The target was an Rrf2 family transcriptional regulator from Olavius algarvensis associated proteobacterium Delta 3.

Target sequence: MITQKTQYALRAIFELARHHGEGPIKVSEISHEQAIPLRFLEVILNKLRKGGYVRGKRGFEGGYFLIRPPKEIRLIDIIRQMDETIGPVHCLSLTSPRPCPLKGDCVFFPMWQEVRHSAMEIFSRTTIADLIEREAESKKGFPPVLPSE

Starting binder sequence: SLAGMSKDELLELIEEGKEQQMNALYEAYKERRRQRRRQNGEDEDDDDDDEDDADIDEILEQFEEVDEAFNAMAQLVREIFQ

Modelled complex:
Amino acid sequence: MITQKTQYALRAIFELARHHGEGPIKVSEISHEQAIPLRFLEVILNKLRKGGYVRGKRGFEGGYFLIRPPKEIRLIDIIRQMDETIGPVHCLSLTSPRPCPLKGDCVFFPMWQEVRHSAMEIFSRTTIADLIEREAESKKGFPPVLPSE
Amino acid sequence: SLAGMSKDELLELIEEGKEQQMNALYEAYKERRRQRRRQNGEDEDDDDDDEDDADIDEILEQFEEVDEAFNAMAQLVREIFQ
Repeated sequence: MITQKTQYALRAIFELARHHGEGPIKVSEISHEQAIPLRFLEVILNKLRKGGYVRGKRGFEGGYFLIRPPKEIRLIDIIRQMDETIGPVHCLSLTSPRPCPLKGDCVFFPMWQEVRHSAMEIFSRTTIADLIEREAESKKGFPPVLPSE
Repeated sequence: SLAGMSKDELLELIEEGKEQQMNALYEAYKERRRQRRRQNGEDEDDDDDDEDDADIDEILEQFEEVDEAFNAMAQLVREIFQ
């Protein structure tokens, strides 16, 4: 399962990547642009700093900035930093206390493992730079004027 | 006091409540960090960053719970006013 803190972490990294090389971004700006509660974001950024993804700068022109290139940050890297387990169901979660109700003879378990592996493959091959590029391509691909179609 | 409030007014009140709860948790988190530093011999060294990892995970879990609770309230308001 992808938790809310992980979704917020991905949004924060994406926002910093949109401005990569343009200097630090204020926490309040990230909070506003990505709709992340301010105090939640402050602690998320601290965890990302400890993971080696971002650095803070103090002062009036301060904020946070990426210290790893967006092309080197895979989605799976951030997910693992924020969560220890990725799974579509509780029986694949390391943090779930609930046992499988079928006691390990679950005919669905192999199918859930395939779903998990497919998601992991997508997260492992997708970088933050890919998401930045997809945003840029979407803006270029739109027709210039809809009424003149 | 809630009588006569619009959907948007209720959603804003919910968001303000979420912010207040998260601020309160954040202040408690800062106080726990200060207390841990005192218990570990309040020296002039800033080496206590390793102890902050457990505190970070705890406050993130608390924030997650608050965020989920308030988002559920907001969703209920949206369903009532649709």

All structures and binding outcomes described here were computed predictions, untested by experiment.

The first mutant of the binder had asparagine in place of both Asp57 and Phe63, alanine in place of Leu60 and arginine in place of Glu64. On the target, Asp57 had paired with Lys47, Leu60 and Phe63 had covered Phe40 and Val43, and Glu64 had hydrogen-bonded to the backbone of Gln4 and Lys5. There was reason to expect that these changes made binding far weaker. No reliable complex emerged, perhaps because nonpolar packing and polar anchoring were disturbed together.

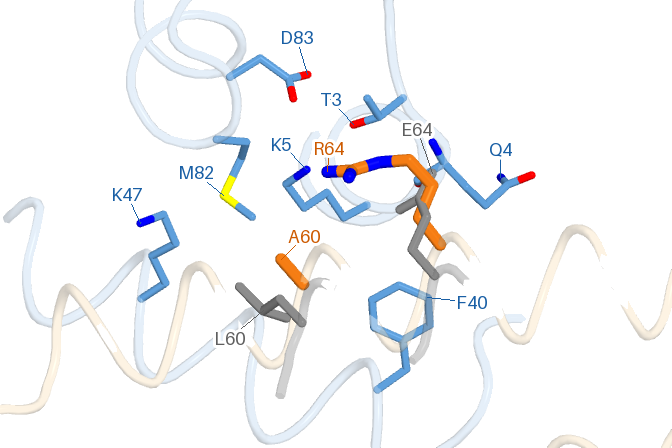
Alanine in place of Leu60 and arginine in place of Glu64 are overlaid on the parent pose, old side chains gray and new orange, with target Gln4, Lys5 and Phe40 in blue. Only one of the repeated predictions is pictured each time, with dashes for its possible hydrogen bonds; only those that persist from model to model count as bonds in the text.

The second mutant carried alanine in place of Ile59, valine in place of Phe63 and aspartate in place of the backbone-binding Glu64. Both nonpolar residues had touched target Val43. The changes were predicted to hurt binding severely. The binder could not be placed with confidence, possibly because the shorter side chains fell short of their partners.

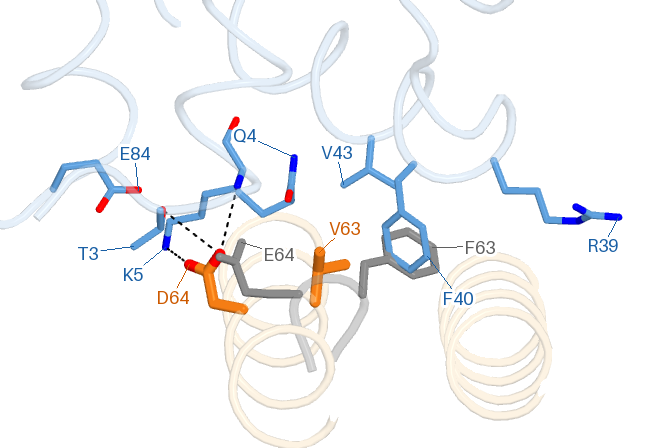
Aspartate in place of Glu64 and valine in place of Phe63 appear with target Gln4, Lys5, Phe40 and Val43.

Next came methionine in place of Tyr26, valine in place of Ile59 and phenylalanine in place of Leu60. The original residues had all met target Val43, and Tyr26 had hydrogen-bonded to target Glu42. As a result of the changes, much predicted affinity was lost. The pose was uncertain, but methionine lacks tyrosine's hydroxyl, and phenylalanine may have fitted the leucine site poorly.

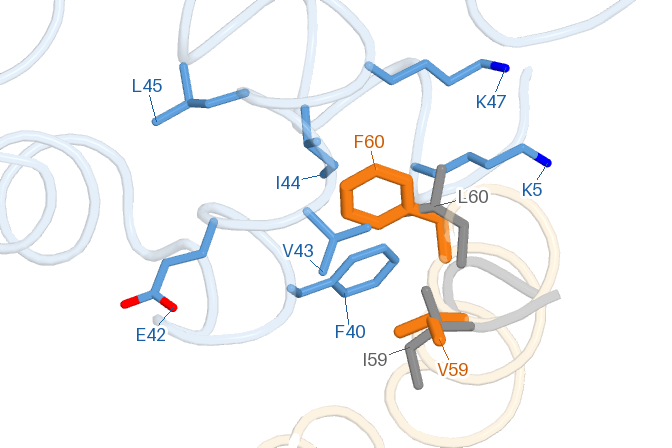
Phenylalanine in place of Leu60 and valine in place of Ile59 are overlaid on the parent pose beside target Phe40, Val43 and Ile44.

The fourth mutant had valine in place of Arg33, asparagine in place of Asp57 and methionine in place of Phe63. Arg33 had made no lasting contact, Asp57 had paired with target Lys47, and Phe63 had rested against target Arg39, Phe40 and Val43. There was reason to expect stronger binding. Asn57 hydrogen-bonded to the same lysine, and Met63 kept the ring's partners, perhaps fitting them more flexibly. Elsewhere, binder Tyr26 gained packing against target Glu42, and binder Glu51 formed hydrogen bonds with target Asn46 and Lys50. No single change could be credited, and all three entered the parent sequence, the basis for subsequent comparison.

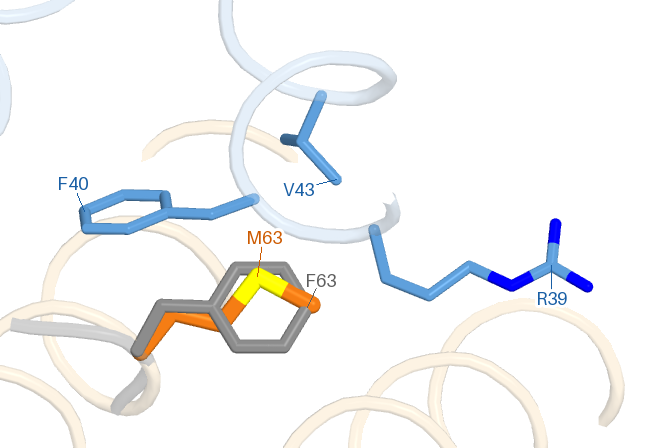
Methionine in place of Phe63 is shown with target Arg39, Phe40 and Val43.

This parent received histidine in place of Lys18, tyrosine in place of Asn57 and asparagine in place of Leu60. On the target, Lys18 had touched Pro37, Asn57 had bonded to Lys47, and Leu60 had nestled among Lys5, Phe40, Val43, Ile44 and Lys47. The changes hurt predicted binding greatly. No dependable pose remained, plausibly because a polar amide suited the leucine's largely nonpolar surroundings poorly.

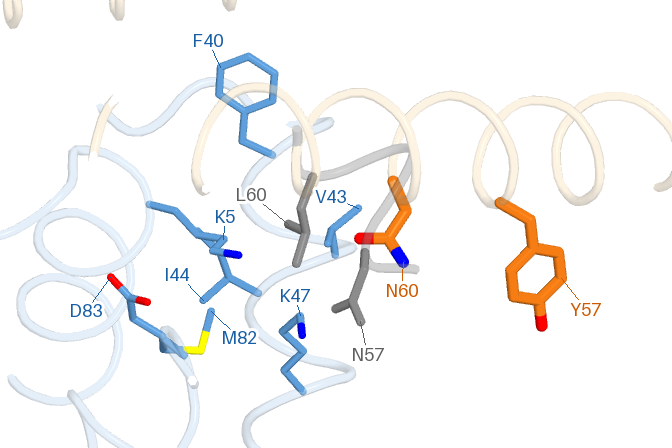
Asparagine in place of Leu60 and tyrosine in place of Asn57 appear with target Phe40, Ile44 and Lys47.

The sixth mutant combined arginine in place of Asn23, leucine in place of Met63 and aspartate in place of Glu68. Asn23 had hydrogen-bonded to target Arg39, Met63 had lain against it, and Glu68 had lacked a regular partner. With these changes, modelled affinity was lost. Arg23 brought positive charge close to that arginine, Leu63 retained only target Phe40 and Val43, and Asp68 grazed target Gln4. Repulsion and reduced packing probably outweighed gains such as a salt bridge between binder Glu64 and target Lys5.

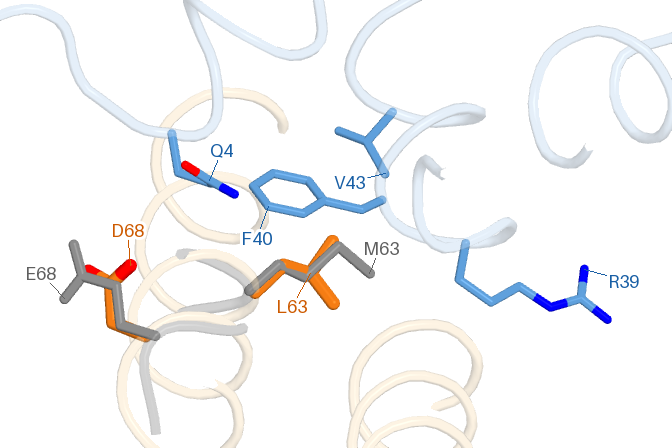
Leucine in place of Met63 and aspartate in place of Glu68 appear with target Gln4, Arg39, Phe40 and Val43.

Another mutant had phenylalanine in place of Tyr29, valine in place of Ile56, glutamate in place of Leu60 and tryptophan in place of Met63. Tyr29 had brushed target Asn46, Ile56 had lain along target Lys47 and Lys50, and the others had covered target Phe40 and Val43. Much weaker binding was to be expected. The complex was poorly defined, and burying a carboxylate or accommodating a bulky indole could each have been responsible.

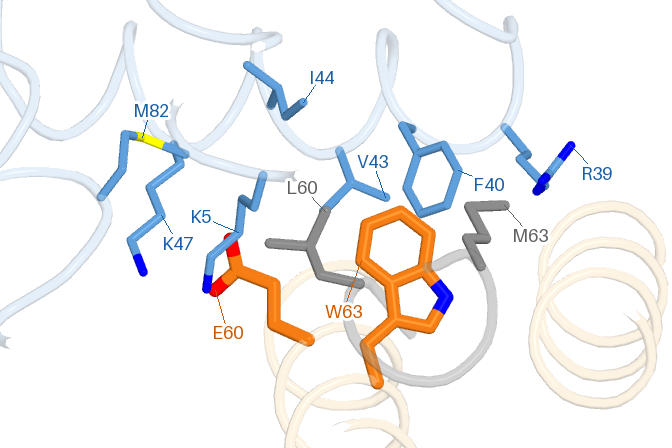
Glutamate in place of Leu60 and tryptophan in place of Met63 appear with target Phe40, Val43 and Ile44.

The eighth mutant had alanine in place of Met22, arginine in place of Asn57 and phenylalanine in place of Ile59. Their target partners had been Pro37 and Phe40 for Met22, Lys47 for Asn57, and Val43 for Ile59. The changes were computed to hurt binding badly. Ala22 and Arg57 only skimmed target Arg39 and Asp83, respectively, while Phe59 leaned on target Arg39 and Val43. Binder Leu60 lost target Ile44 and Lys47, and binder Met63 lost target Arg39, suggesting that the central packing had shifted.

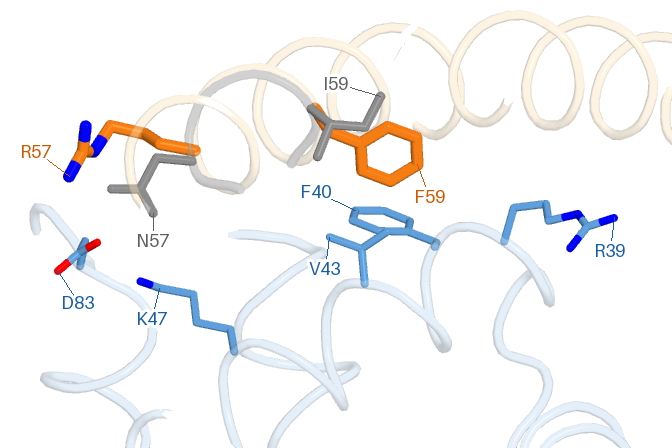
Phenylalanine in place of Ile59 and arginine in place of Asn57 appear with target Arg39, Val43, Lys47 and Asp83.

Then came histidine in place of Lys18, aspartate in place of Tyr29, glutamate in place of Asp48 and lysine in place of Glu64. In order, the old residues had met the target at Pro37, at Asn46 lightly, at Arg49 through a backbone hydrogen bond, and at the backbone of Gln4 and Lys5. Predicted affinity fell sharply as a result. No trustworthy pose was found. Lysine cannot accept hydrogen bonds as glutamate does, and target Lys5 may also have repelled it.

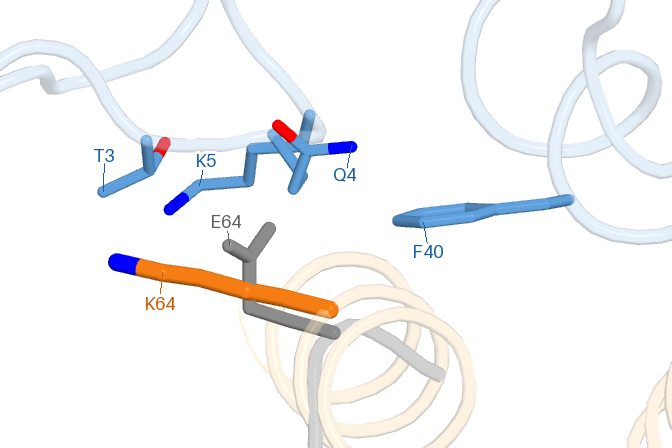
Lysine in place of Glu64 is overlaid on the parent pose beside target Thr3, Gln4 and Lys5.

The tenth mutant carried lysine in place of both Arg36 and Ala69, isoleucine in place of Glu51 and glutamate in place of Asp53. Arg36 and Ala69 had made no persistent contact, the loop residue Glu51 had bonded to target Asn46 and Lys50, and Asp53 had paired with target Lys50. There was reason to expect that the changes made binding stronger. Ile51 kept only the backbone hydrogen bond with target Lys50, Glu53 moved its salt bridge to target Lys47, and binder Ile56 gained packing against target Asn46. Glutamate's longer reach may have helped, although its effect was not isolated. All four changes joined the parent sequence.

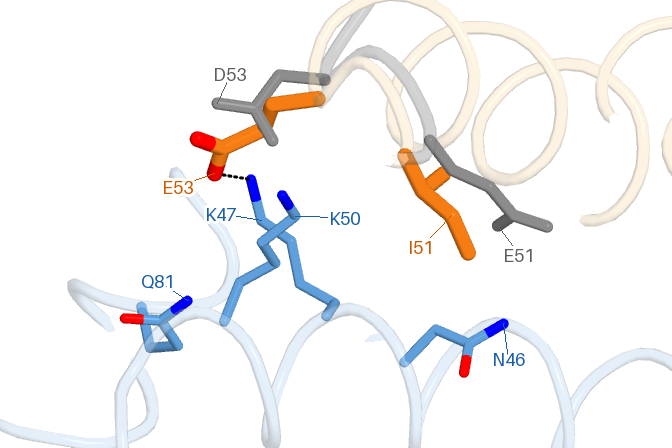
Isoleucine in place of Glu51 and glutamate in place of Asp53 appear with target Asn46, Lys47 and Lys50.

The new parent received threonine in place of Asp46, proline in place of Asp47 and asparagine in place of Leu60. In the loop, Asp46 had grazed target Arg58 and Asp47 had paired with target Arg49, while Leu60 had covered the patch around target Val43. The changes hurt modelled binding severely. The binder's position became uncertain, probably reflecting a polar residue at that patch, though removing the loop's charges could have contributed.

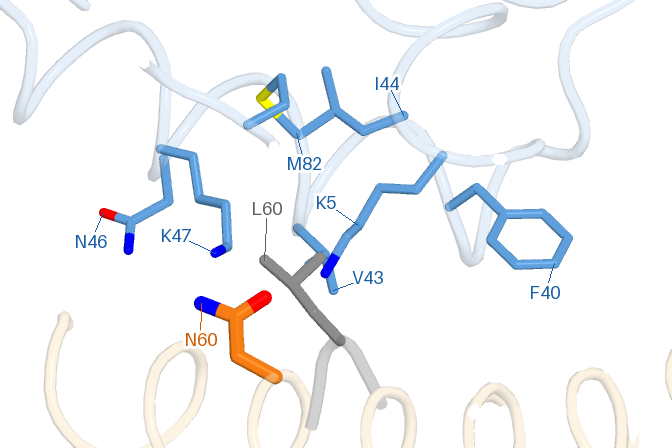
Asparagine in place of Leu60 is shown with target Phe40, Val43 and Ile44.

The twelfth mutant had aspartate in place of Asn23, asparagine in place of Ile51, methionine in place of Ile56 and leucine in place of Gln75. Asn23 had bonded to target Arg39, both isoleucines had met target Lys50, and Gln75 had lacked a stable partner. Predicted affinity was neither appreciably gained nor lost. Asp23 formed a salt bridge with the arginine, Asn51 scarcely reached the lysine, and Leu75 remained unengaged. Met56 preserved the packing against target Asn46, Lys47 and Lys50, suggesting tolerance for another nonpolar shape. The parent sequence was retained.

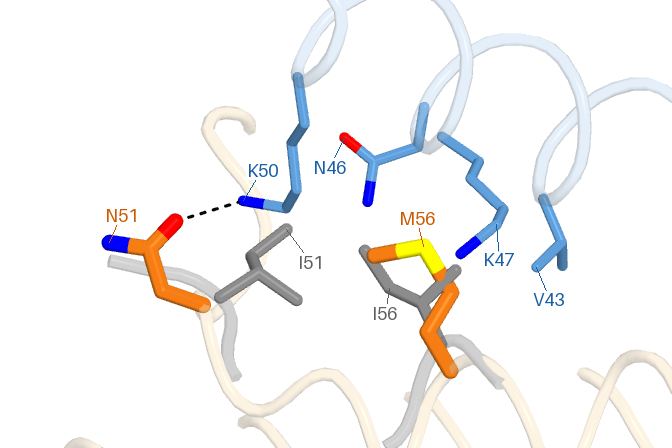
Methionine in place of Ile56 and asparagine in place of Ile51 appear with target Asn46, Lys47 and Lys50.

Next were threonine in place of Leu2, leucine in place of Met63, histidine in place of Asp67 and arginine in place of Glu68. Met63 had spanned target Arg39, Phe40 and Val43, Asp67 had hydrogen-bonded to target Gln4 and Tyr8, and the others had made no consistent contact. There was reason to expect far weaker binding. His67 still touched the tyrosine but no longer hydrogen-bonded to it, Leu63 again missed target Arg39, and binder Met22 left target Phe40. These losses apparently outweighed new contacts made by binder Glu64.

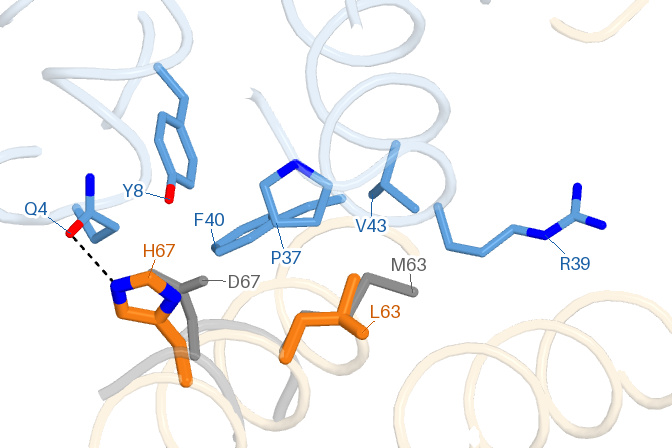
Histidine in place of Asp67 and leucine in place of Met63 appear with target Gln4, Tyr8, Arg39 and Phe40.

The fourteenth mutant had methionine in place of Lys18, alanine in place of Asp46 and aspartate in place of Asn57. Lys18 and Asp46 had lightly touched target Pro37 and Arg58, respectively, and Asn57 had bonded to target Lys47. The changes were roughly neutral for predicted binding and were not kept. Met18 settled against the proline, Ala46 stayed peripheral, and Asp57 restored a salt bridge to the lysine. That charge may have added little because binder Glu53 already paired there.

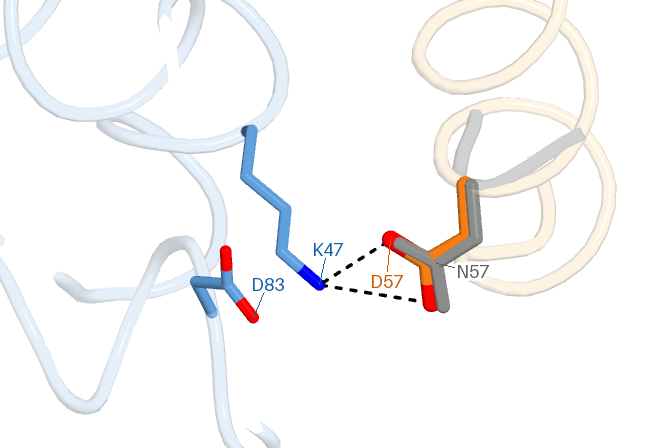
Aspartate in place of Asn57 is shown with target Lys47 and Asp83.

A related mutant combined alanine in place of Asp46, near target Arg58, with aspartate in place of both Asn23 and Asn57, the hydrogen-bond partners of target Arg39 and Lys47. Computed affinity was essentially neither gained nor lost, and the parent sequence stood. Both hydrogen bonds became salt bridges, whose attraction may have been offset by the cost of stripping water from charged groups.

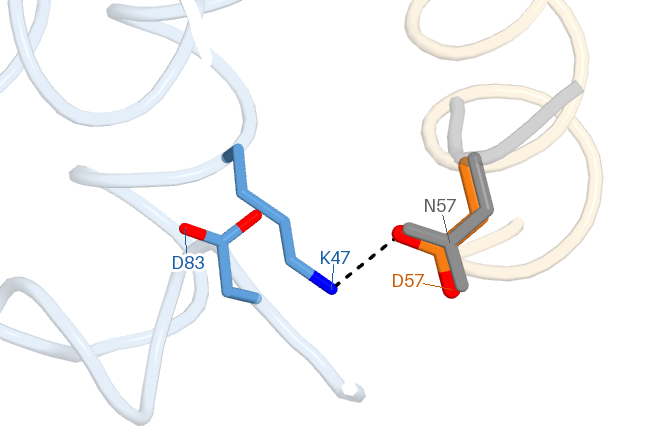
Target Lys47 and Asp83 are drawn beside aspartate in place of binder Asn57.

The sixteenth mutant carried arginine in place of Gln35, alanine in place of Ile59 and aspartate in place of Glu61. Only Ile59 had consistently touched the target, at Val43. Binding was expected to be neither noticeably stronger nor weaker, and the changes were not adopted. Ala59 still met that valine, and Asp61 brushed target Lys5. This tolerance suggested that the second mutant had suffered mainly from its changes at binder positions 63 and 64.

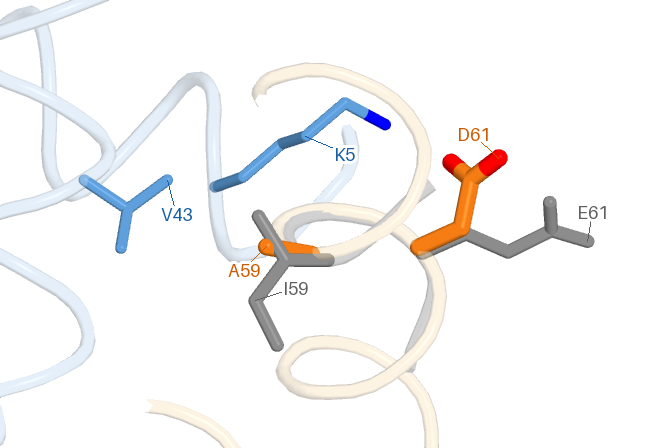
Alanine in place of Ile59 and aspartate in place of Glu61 appear with target Lys5 and Val43.

The best predicted binder was the tenth mutant, which differed from the start by carrying Val33, Lys36, Ile51, Glu53, Asn57, Met63 and Lys69.

Final binder sequence: SLAGMSKDELLELIEEGKEQQMNALYEAYKERVRQKRRQNGEDEDDDDDDIDEADINEILEQMEEVDEKFNAMAQLVREIFQ

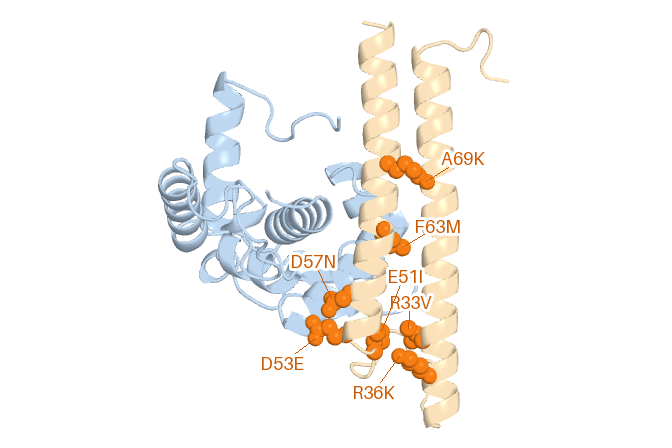
The whole final complex is shown with the target pale blue, the binder pale orange and the changed side chains as orange spheres.

Overall, the predictions favored nonpolar cover over target Phe40 and Val43, centered on binder Leu60 and Met63 and flanked by binder Met22 and Tyr26. Every mutant that replaced Leu60 fared far worse, whether the substitute was small, aromatic, polar or charged, although each carried other changes. At binder position 63, methionine and phenylalanine reached target Arg39, whereas leucine, valine, asparagine and tryptophan appeared only in poorer designs.

Around this center, the predictions favored hydrogen-bond acceptors on the binder: Glu64 for the backbone of target Gln4 and Lys5, and Asp67 for target Gln4 and Tyr8. The best design also set its acidic Asp47 and Glu53 against target Arg49 and Lys47. Binder positions 23 and 57 accepted asparagine or aspartate, position 56 isoleucine or methionine, and position 59 even alanine. The changes to avoid, as judged from combined mutants, were loss of Leu60, a shorter side chain at binder position 22 or 64, and positive charge at binder positions 23, 57 or 64, each facing a basic residue of the target.